Biochemist: The target is a bacterial SipW-cognate class signal peptide.

Target sequence: MSIRRTLAALAATAALVFAGAAGPALAGSPHFIKNATSAHLSGVDLVVDFKEAGLESGAVETVVASADLSATYSCVNGGNNVPSDPKKTTIDSRVSGSGEFTAGQNGNIVGSVTISPTPADQALDCPNGQDATLFSVVYTNVTIEDLDSGAFLAIRGTFSS

Starting minibinder: NDDDDDDSSGSSISAELVKILADFQYSVRKILHARFPDGENDPIFKQIMKFVHELIRAILAAA

In silico complex, binder last:
Amino acid sequence: MSIRRTLAALAATAALVFAGAAGPALAGSPHFIKNATSAHLSGVDLVVDFKEAGLESGAVETVVASADLSATYSCVNGGNNVPSDPKKTTIDSRVSGSGEFTAGQNGNIVGSVTISPTPADQALDCPNGQDATLFSVVYTNVTIEDLDSGAFLAIRGTFSS
Amino acid sequence: NDDDDDDSSGSSISAELVKILADFQYSVRKILHARFPDGENDPIFKQIMKFVHELIRAILAAA
């Protein structure tokens, strides 16, 4: 039980916020650059390209992109033939992808994070002789955030494949 | 998967914890948007999200 470490971490965090009102302004205010941050499909995946500024040089940041996923799956017989009218199941969830990034000397990160749909074999439990197959994805409410700096951006759009 | 996933470094955090924290923060934002019509422009909204972020940082530091 690490009560002392938890208390020390909370105290250090609070002190930085209160005591450093002028200090954080000197290091800049971490934020995503809206016109350099966007999402696009790559197959069934959603790739979020981003730029973040206002970081300390060399800072290591955990960046998370998340989205609401409406994915449609079906159990299909083996082979590549899709029946003309398979029974489809749509499952709604929130999915995420993340990565670690290091700010350059200019205090910026340029990178990308990929969000993937729940694999079909995890989403559906098909009878023997059938394969779970992903038919379509719709991503909405896309967000990107830096868990270390607190930067956040909602990315507009609906991305379907 | 088998024995463990990775945790490949000191500042690396499990993907499960990262997702939980991101989902938590997103859920708080949704609740706040229902209560604060001006959203991110509302100073109370901003203060609440700042507190949530500091809590997330404390959780990450304790992990």

All structures here are computed, and each mutation's effect comes from comparing predicted interfaces rather than from measurement.

What do V18M and A62N do to the binder?

Structural biologist: The design ranks lower. In helix 1, Val18 packs against the target's Thr62, Val64 and Leu147. Methionine loses Val64 as the binder shifts, perhaps because it is too long. Position 62 makes no steady contact either way, though its effect can't be separated.

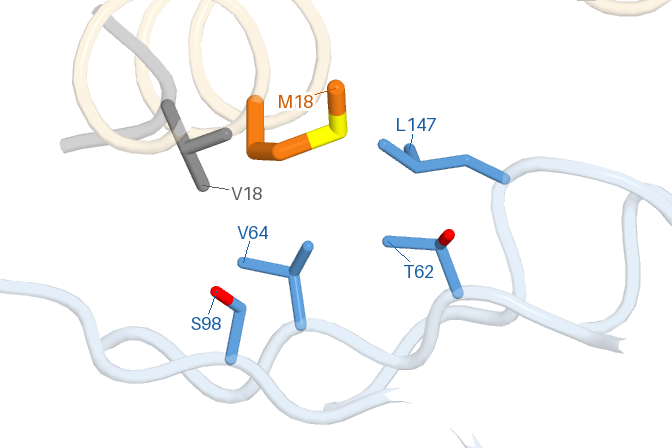
V18M beside target Thr62, Val64 and Leu147, with the old side chain gray, the new orange and the target blue. The close-ups each come from a single predicted structure, whose polar contacts are dashed; the text goes by what most predictions agree on, which may be fewer bonds.

Biochemist: And R29Q with L60Q?

Structural biologist: The modelled interaction gets weaker. Gln29 keeps the contact with target Phe152, but in helix 2, Gln60 only grazes target Leu147, where leucine packed. Losing that hydrophobic contact may be the cost.

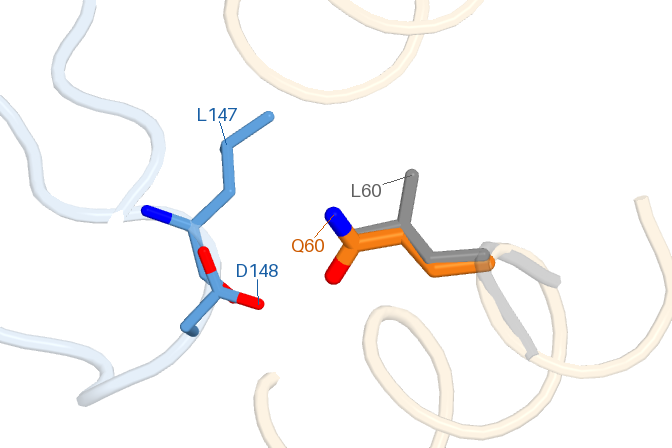
L60Q near target Leu147 and Asp148.

Biochemist: What about I56V?

Structural biologist: It ranks higher and becomes the reference. Isoleucine in helix 2 hardly reaches target Leu147, while valine packs against it. The smaller side chain may let the helix settle differently.

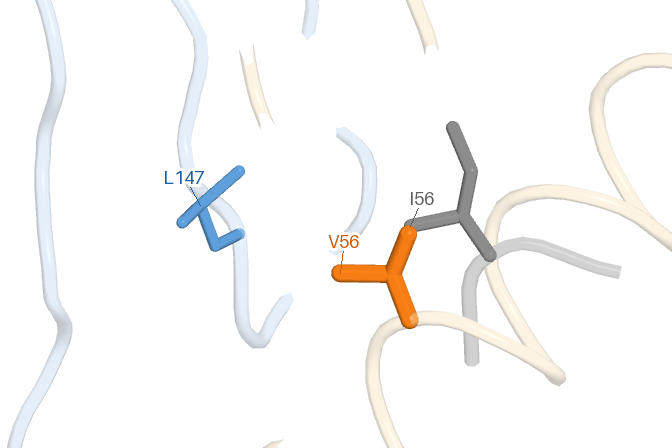
I56V beside target Leu147.

Biochemist: How does A22S fare?

Structural biologist: It ranks lower. Serine trades alanine's packing on target Val64 for hydrogen bonds to Ser66 and Glu145, and the binder's Val56 leaves Leu147. The new bonds apparently don't repay the lost nonpolar contacts.

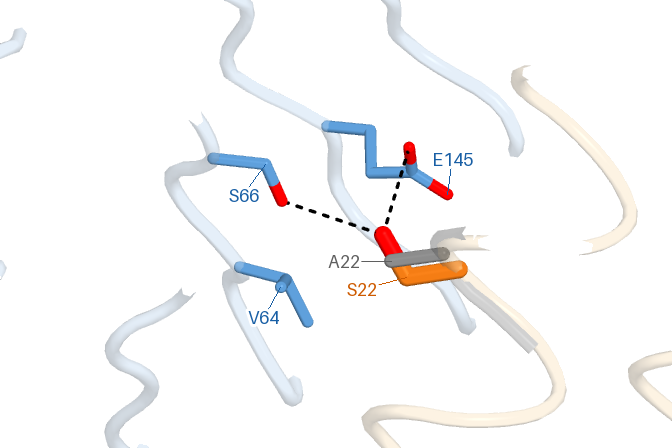
A22S among target Val64, Ser66 and Glu145.

Biochemist: Q25L together with L60R?

Structural biologist: The predicted interaction gets stronger, so both carry forward. Leu25 packs on target Glu145, replacing glutamine's hydrogen bond, and the binder's Arg29 and His53 now bond to that glutamate. Arg60 keeps leucine's packing on target Leu147, adding a hydrogen bond to Thr62 and a salt bridge with Asp148. Unlike glutamine, it offers both a long nonpolar stem and a charge. Val56 loses its contact, and neither mutation can take sole credit.

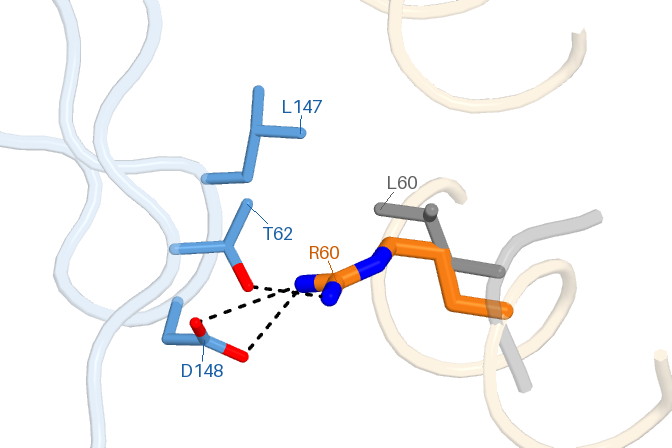
L60R with target Thr62, Leu147 and Asp148.

Biochemist: What happens with V18L?

Structural biologist: The design ranks far lower, and no reliable bound arrangement emerges. Valine fits against target Thr62, Val64 and Leu147, so I suspect leucine is too bulky there.

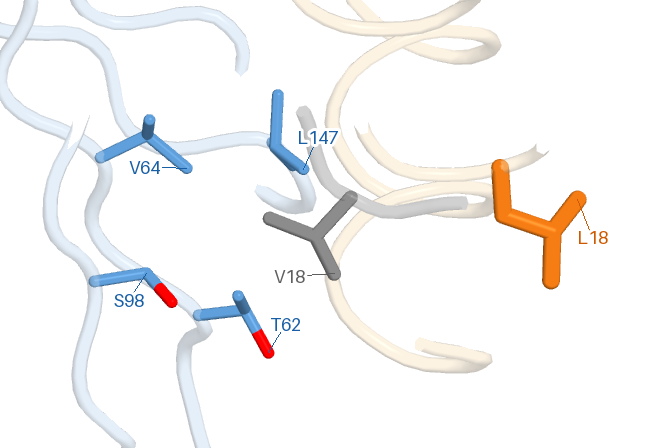
V18L, overlaid on the reference pose, near target Thr62, Val64 and Leu147.

Biochemist: And V18I with A22G?

Structural biologist: The modelled interaction gets much weaker. Ile18 keeps target Thr62 and Leu147, but both positions lose Val64. Glycine also tends to destabilize helices, so either mutation could be responsible.

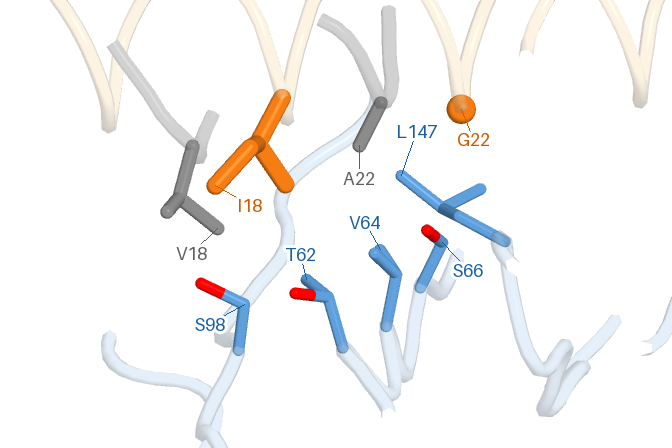
V18I and A22G facing target Thr62, Val64 and Leu147.

Biochemist: What about I48S and K50I, in helix 2?

Structural biologist: The ranking is about level, and the reference stays. Neither original residue has a steady target contact, and afterwards Ile50 merely brushes target Pro24.

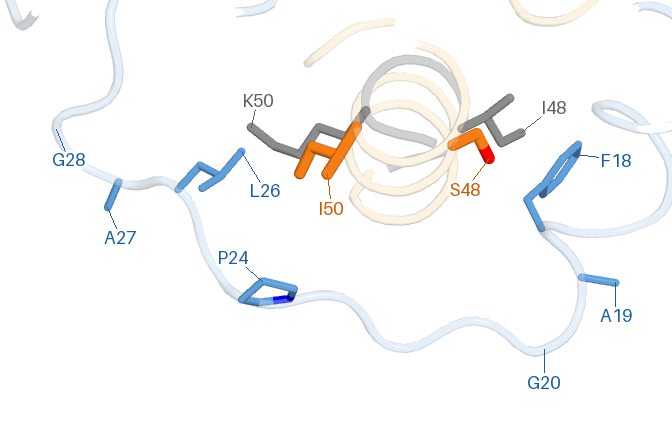
K50I and I48S near the target stretch around Pro24.

Biochemist: D4S?

Structural biologist: There is little change. This loop position makes no lasting contact with the target as either aspartate or serine.

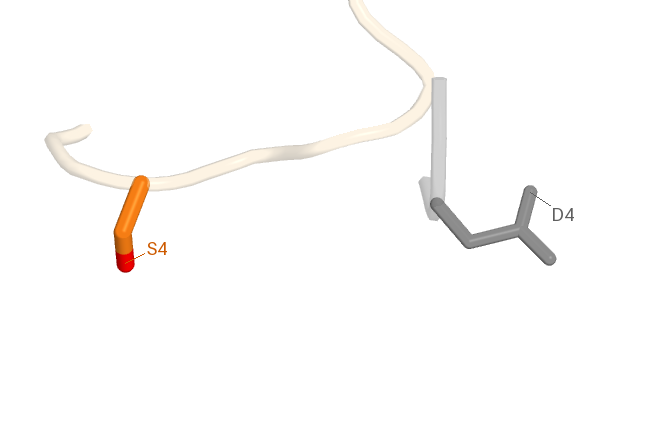
D4S, with the old binder overlaid on the new pose and no target residue nearby.

Biochemist: Suppose K50I is paired with R57D.

Structural biologist: That ranks far lower, with no dependable placement of the binder. Arg57 packs on target Asp148 and hydrogen-bonds to its backbone, whereas aspartate would bring like charges together. Since K50I was tolerated alongside I48S, R57D is the likelier cause.

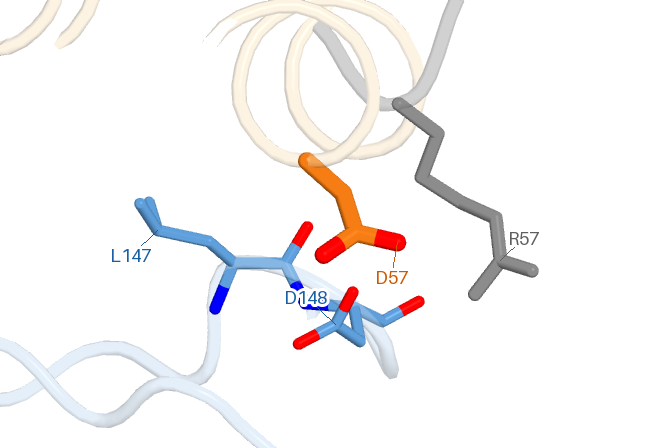
R57D, overlaid on the reference pose, by target Leu147 and Asp148.

Biochemist: How about L25V and Y26Q?

Structural biologist: The predicted interaction gets much weaker. Val25 scarcely reaches target Glu145, where leucine packed. Gln26 exchanges tyrosine's packing on target Arg94 and Thr143 for hydrogen bonds to Ser66 and Arg94, and the binder's Arg60 stops packing on Leu147. As with A22S, hydrogen bonds seem a poor substitute for packing.

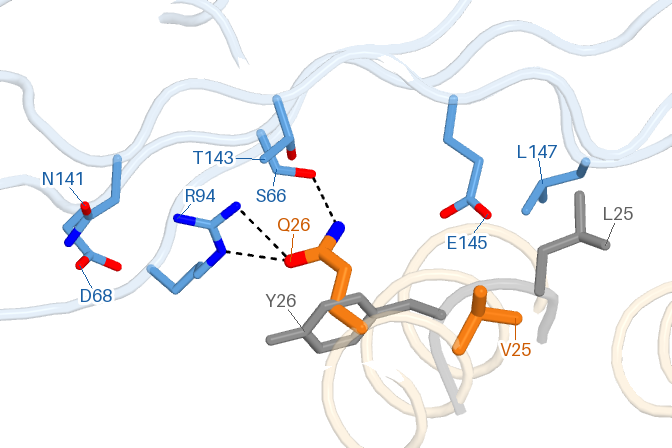
Y26Q and L25V near target Ser66, Arg94, Thr143 and Glu145.

Biochemist: D23N with I48V?

Structural biologist: This design ranks lower. Asp23 lightly touches target Arg94 and Ser96, asparagine only Arg94, and position 48 stays without steady contact. The binder's Lys19 loses its hydrogen bond to the Arg94 backbone. Removing a negative charge near that arginine may contribute.

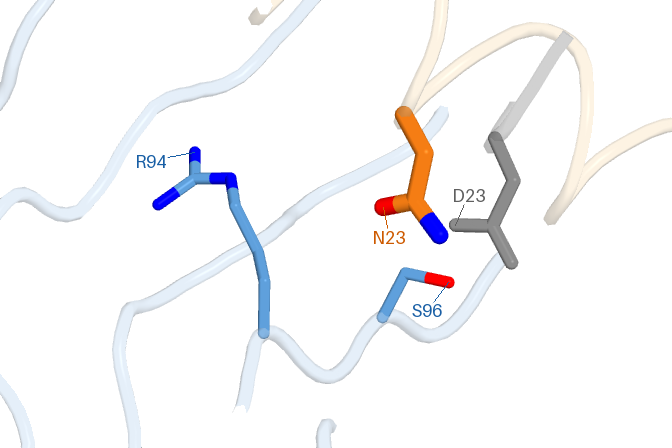
D23N near target Arg94 and Ser96.

Biochemist: And S8G?

Structural biologist: It ranks about the same. Early in helix 1, neither serine nor glycine engages the target.

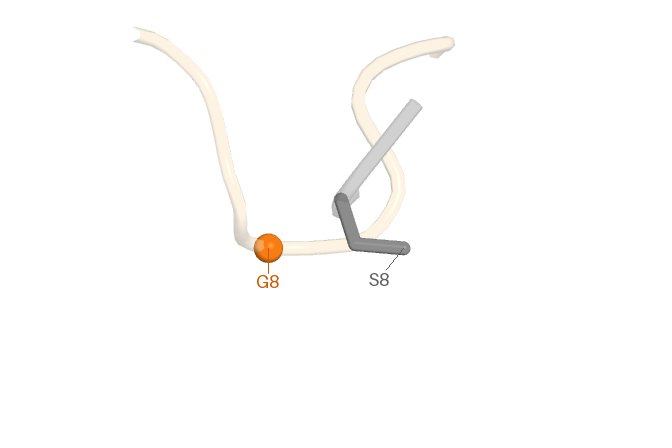
S8G, with no target residue close enough to draw.

Biochemist: What do I48T and E54I give?

Structural biologist: A far lower ranking, and the binder can't be placed with confidence. Neither original residue has a steady target contact, so the contacts don't explain it.

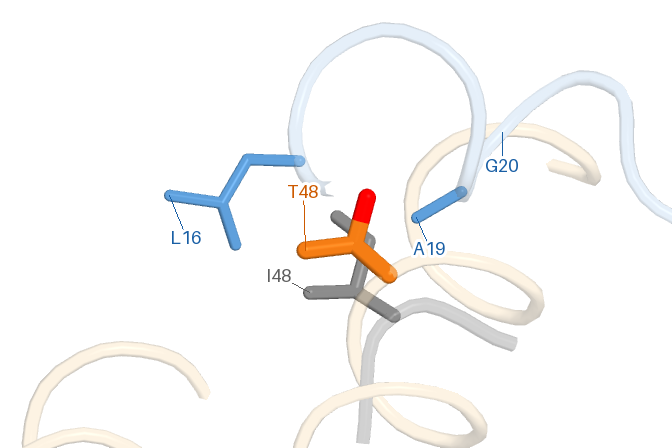
I48T, overlaid on the reference pose, near target Leu16, Ala19 and Gly20.

Biochemist: E40Y and H53D?

Structural biologist: The pair ranks far lower, leaving no trustworthy pose. Glu40, in a loop, only skims target Phe152, but His53 hydrogen-bonds to target Glu145 and packs on it and Gly150. Aspartate would probably repel that glutamate, though Tyr40 may share the blame.

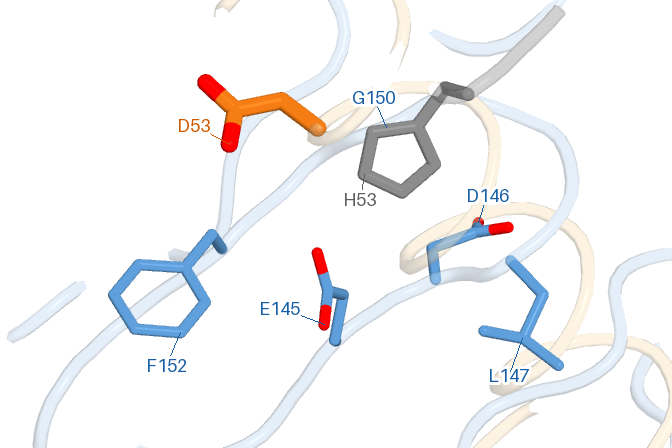
H53D, overlaid on the reference pose, near target Glu145 and Gly150.

Biochemist: And H33K with H53Y?

Structural biologist: The modelled interaction gets stronger, and both join the reference. Tyr53 keeps the hydrogen bond to target Glu145 and the Gly150 contact, while its packing moves from Glu145 to Leu147. In the shifted pose, the binder's Lys19 gains target Val95 and Ser96, though Val18 loses Thr62, Ala22 loses Val64 and Tyr26 loses Thr143. Position 33 has no steady contact before or after, so tyrosine is the plausible contributor, but it isn't isolated.

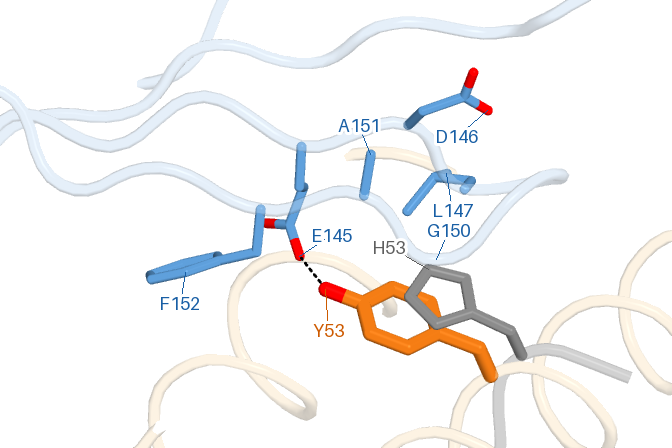
H53Y among target Glu145, Leu147 and Gly150.

Biochemist: Which design is best overall?

Structural biologist: That one, carrying Q25L, H33K, H53Y, I56V and L60R. It ranks far higher than the start, with a confidently predicted interface.

Its sequence: NDDDDDDSSGSSISAELVKILADFLYSVRKILKARFPDGENDPIFKQIMKFVYELVRAIRAAA

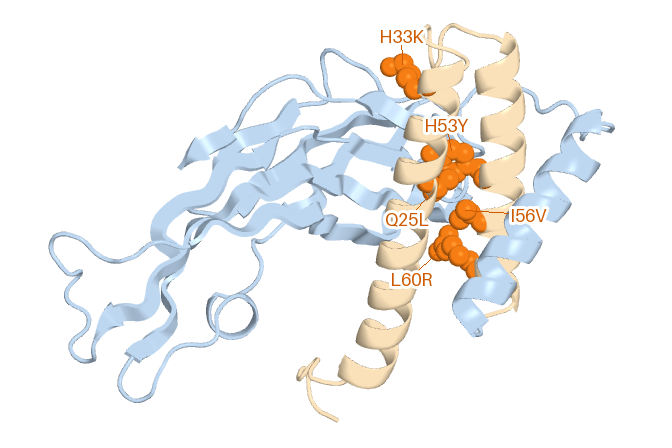
The whole complex, with the target pale blue, the binder pale orange and mutated side chains as orange spheres.

Biochemist: So what does this target want from a binder?

Structural biologist: On helix 1, the predictions favor compact nonpolar residues: valine at 18, against target Val64 and Leu147, and alanine at 22. Larger side chains suit 25 and 26, with Tyr26 lying on target Arg94. The binder's Lys19 holds target residues 94 to 96, while Arg29 and the loop's Glu40 meet Phe152.

On helix 2, they favor valine at 56 and side chains combining packing with hydrogen bonding: Tyr53 toward target Glu145 and Leu147, and Arg57 and Arg60 toward Asp148. The binder's Phe51, Leu55 and Ile59 also cover the target's helical Leu10, Thr13, Ala14 and Val17, though no mutation tests them.

The predictions argue against extra bulk at 18, against trading packing for small polar groups and, less certainly, against acidic residues at 53 or 57, facing the target's own carboxylates.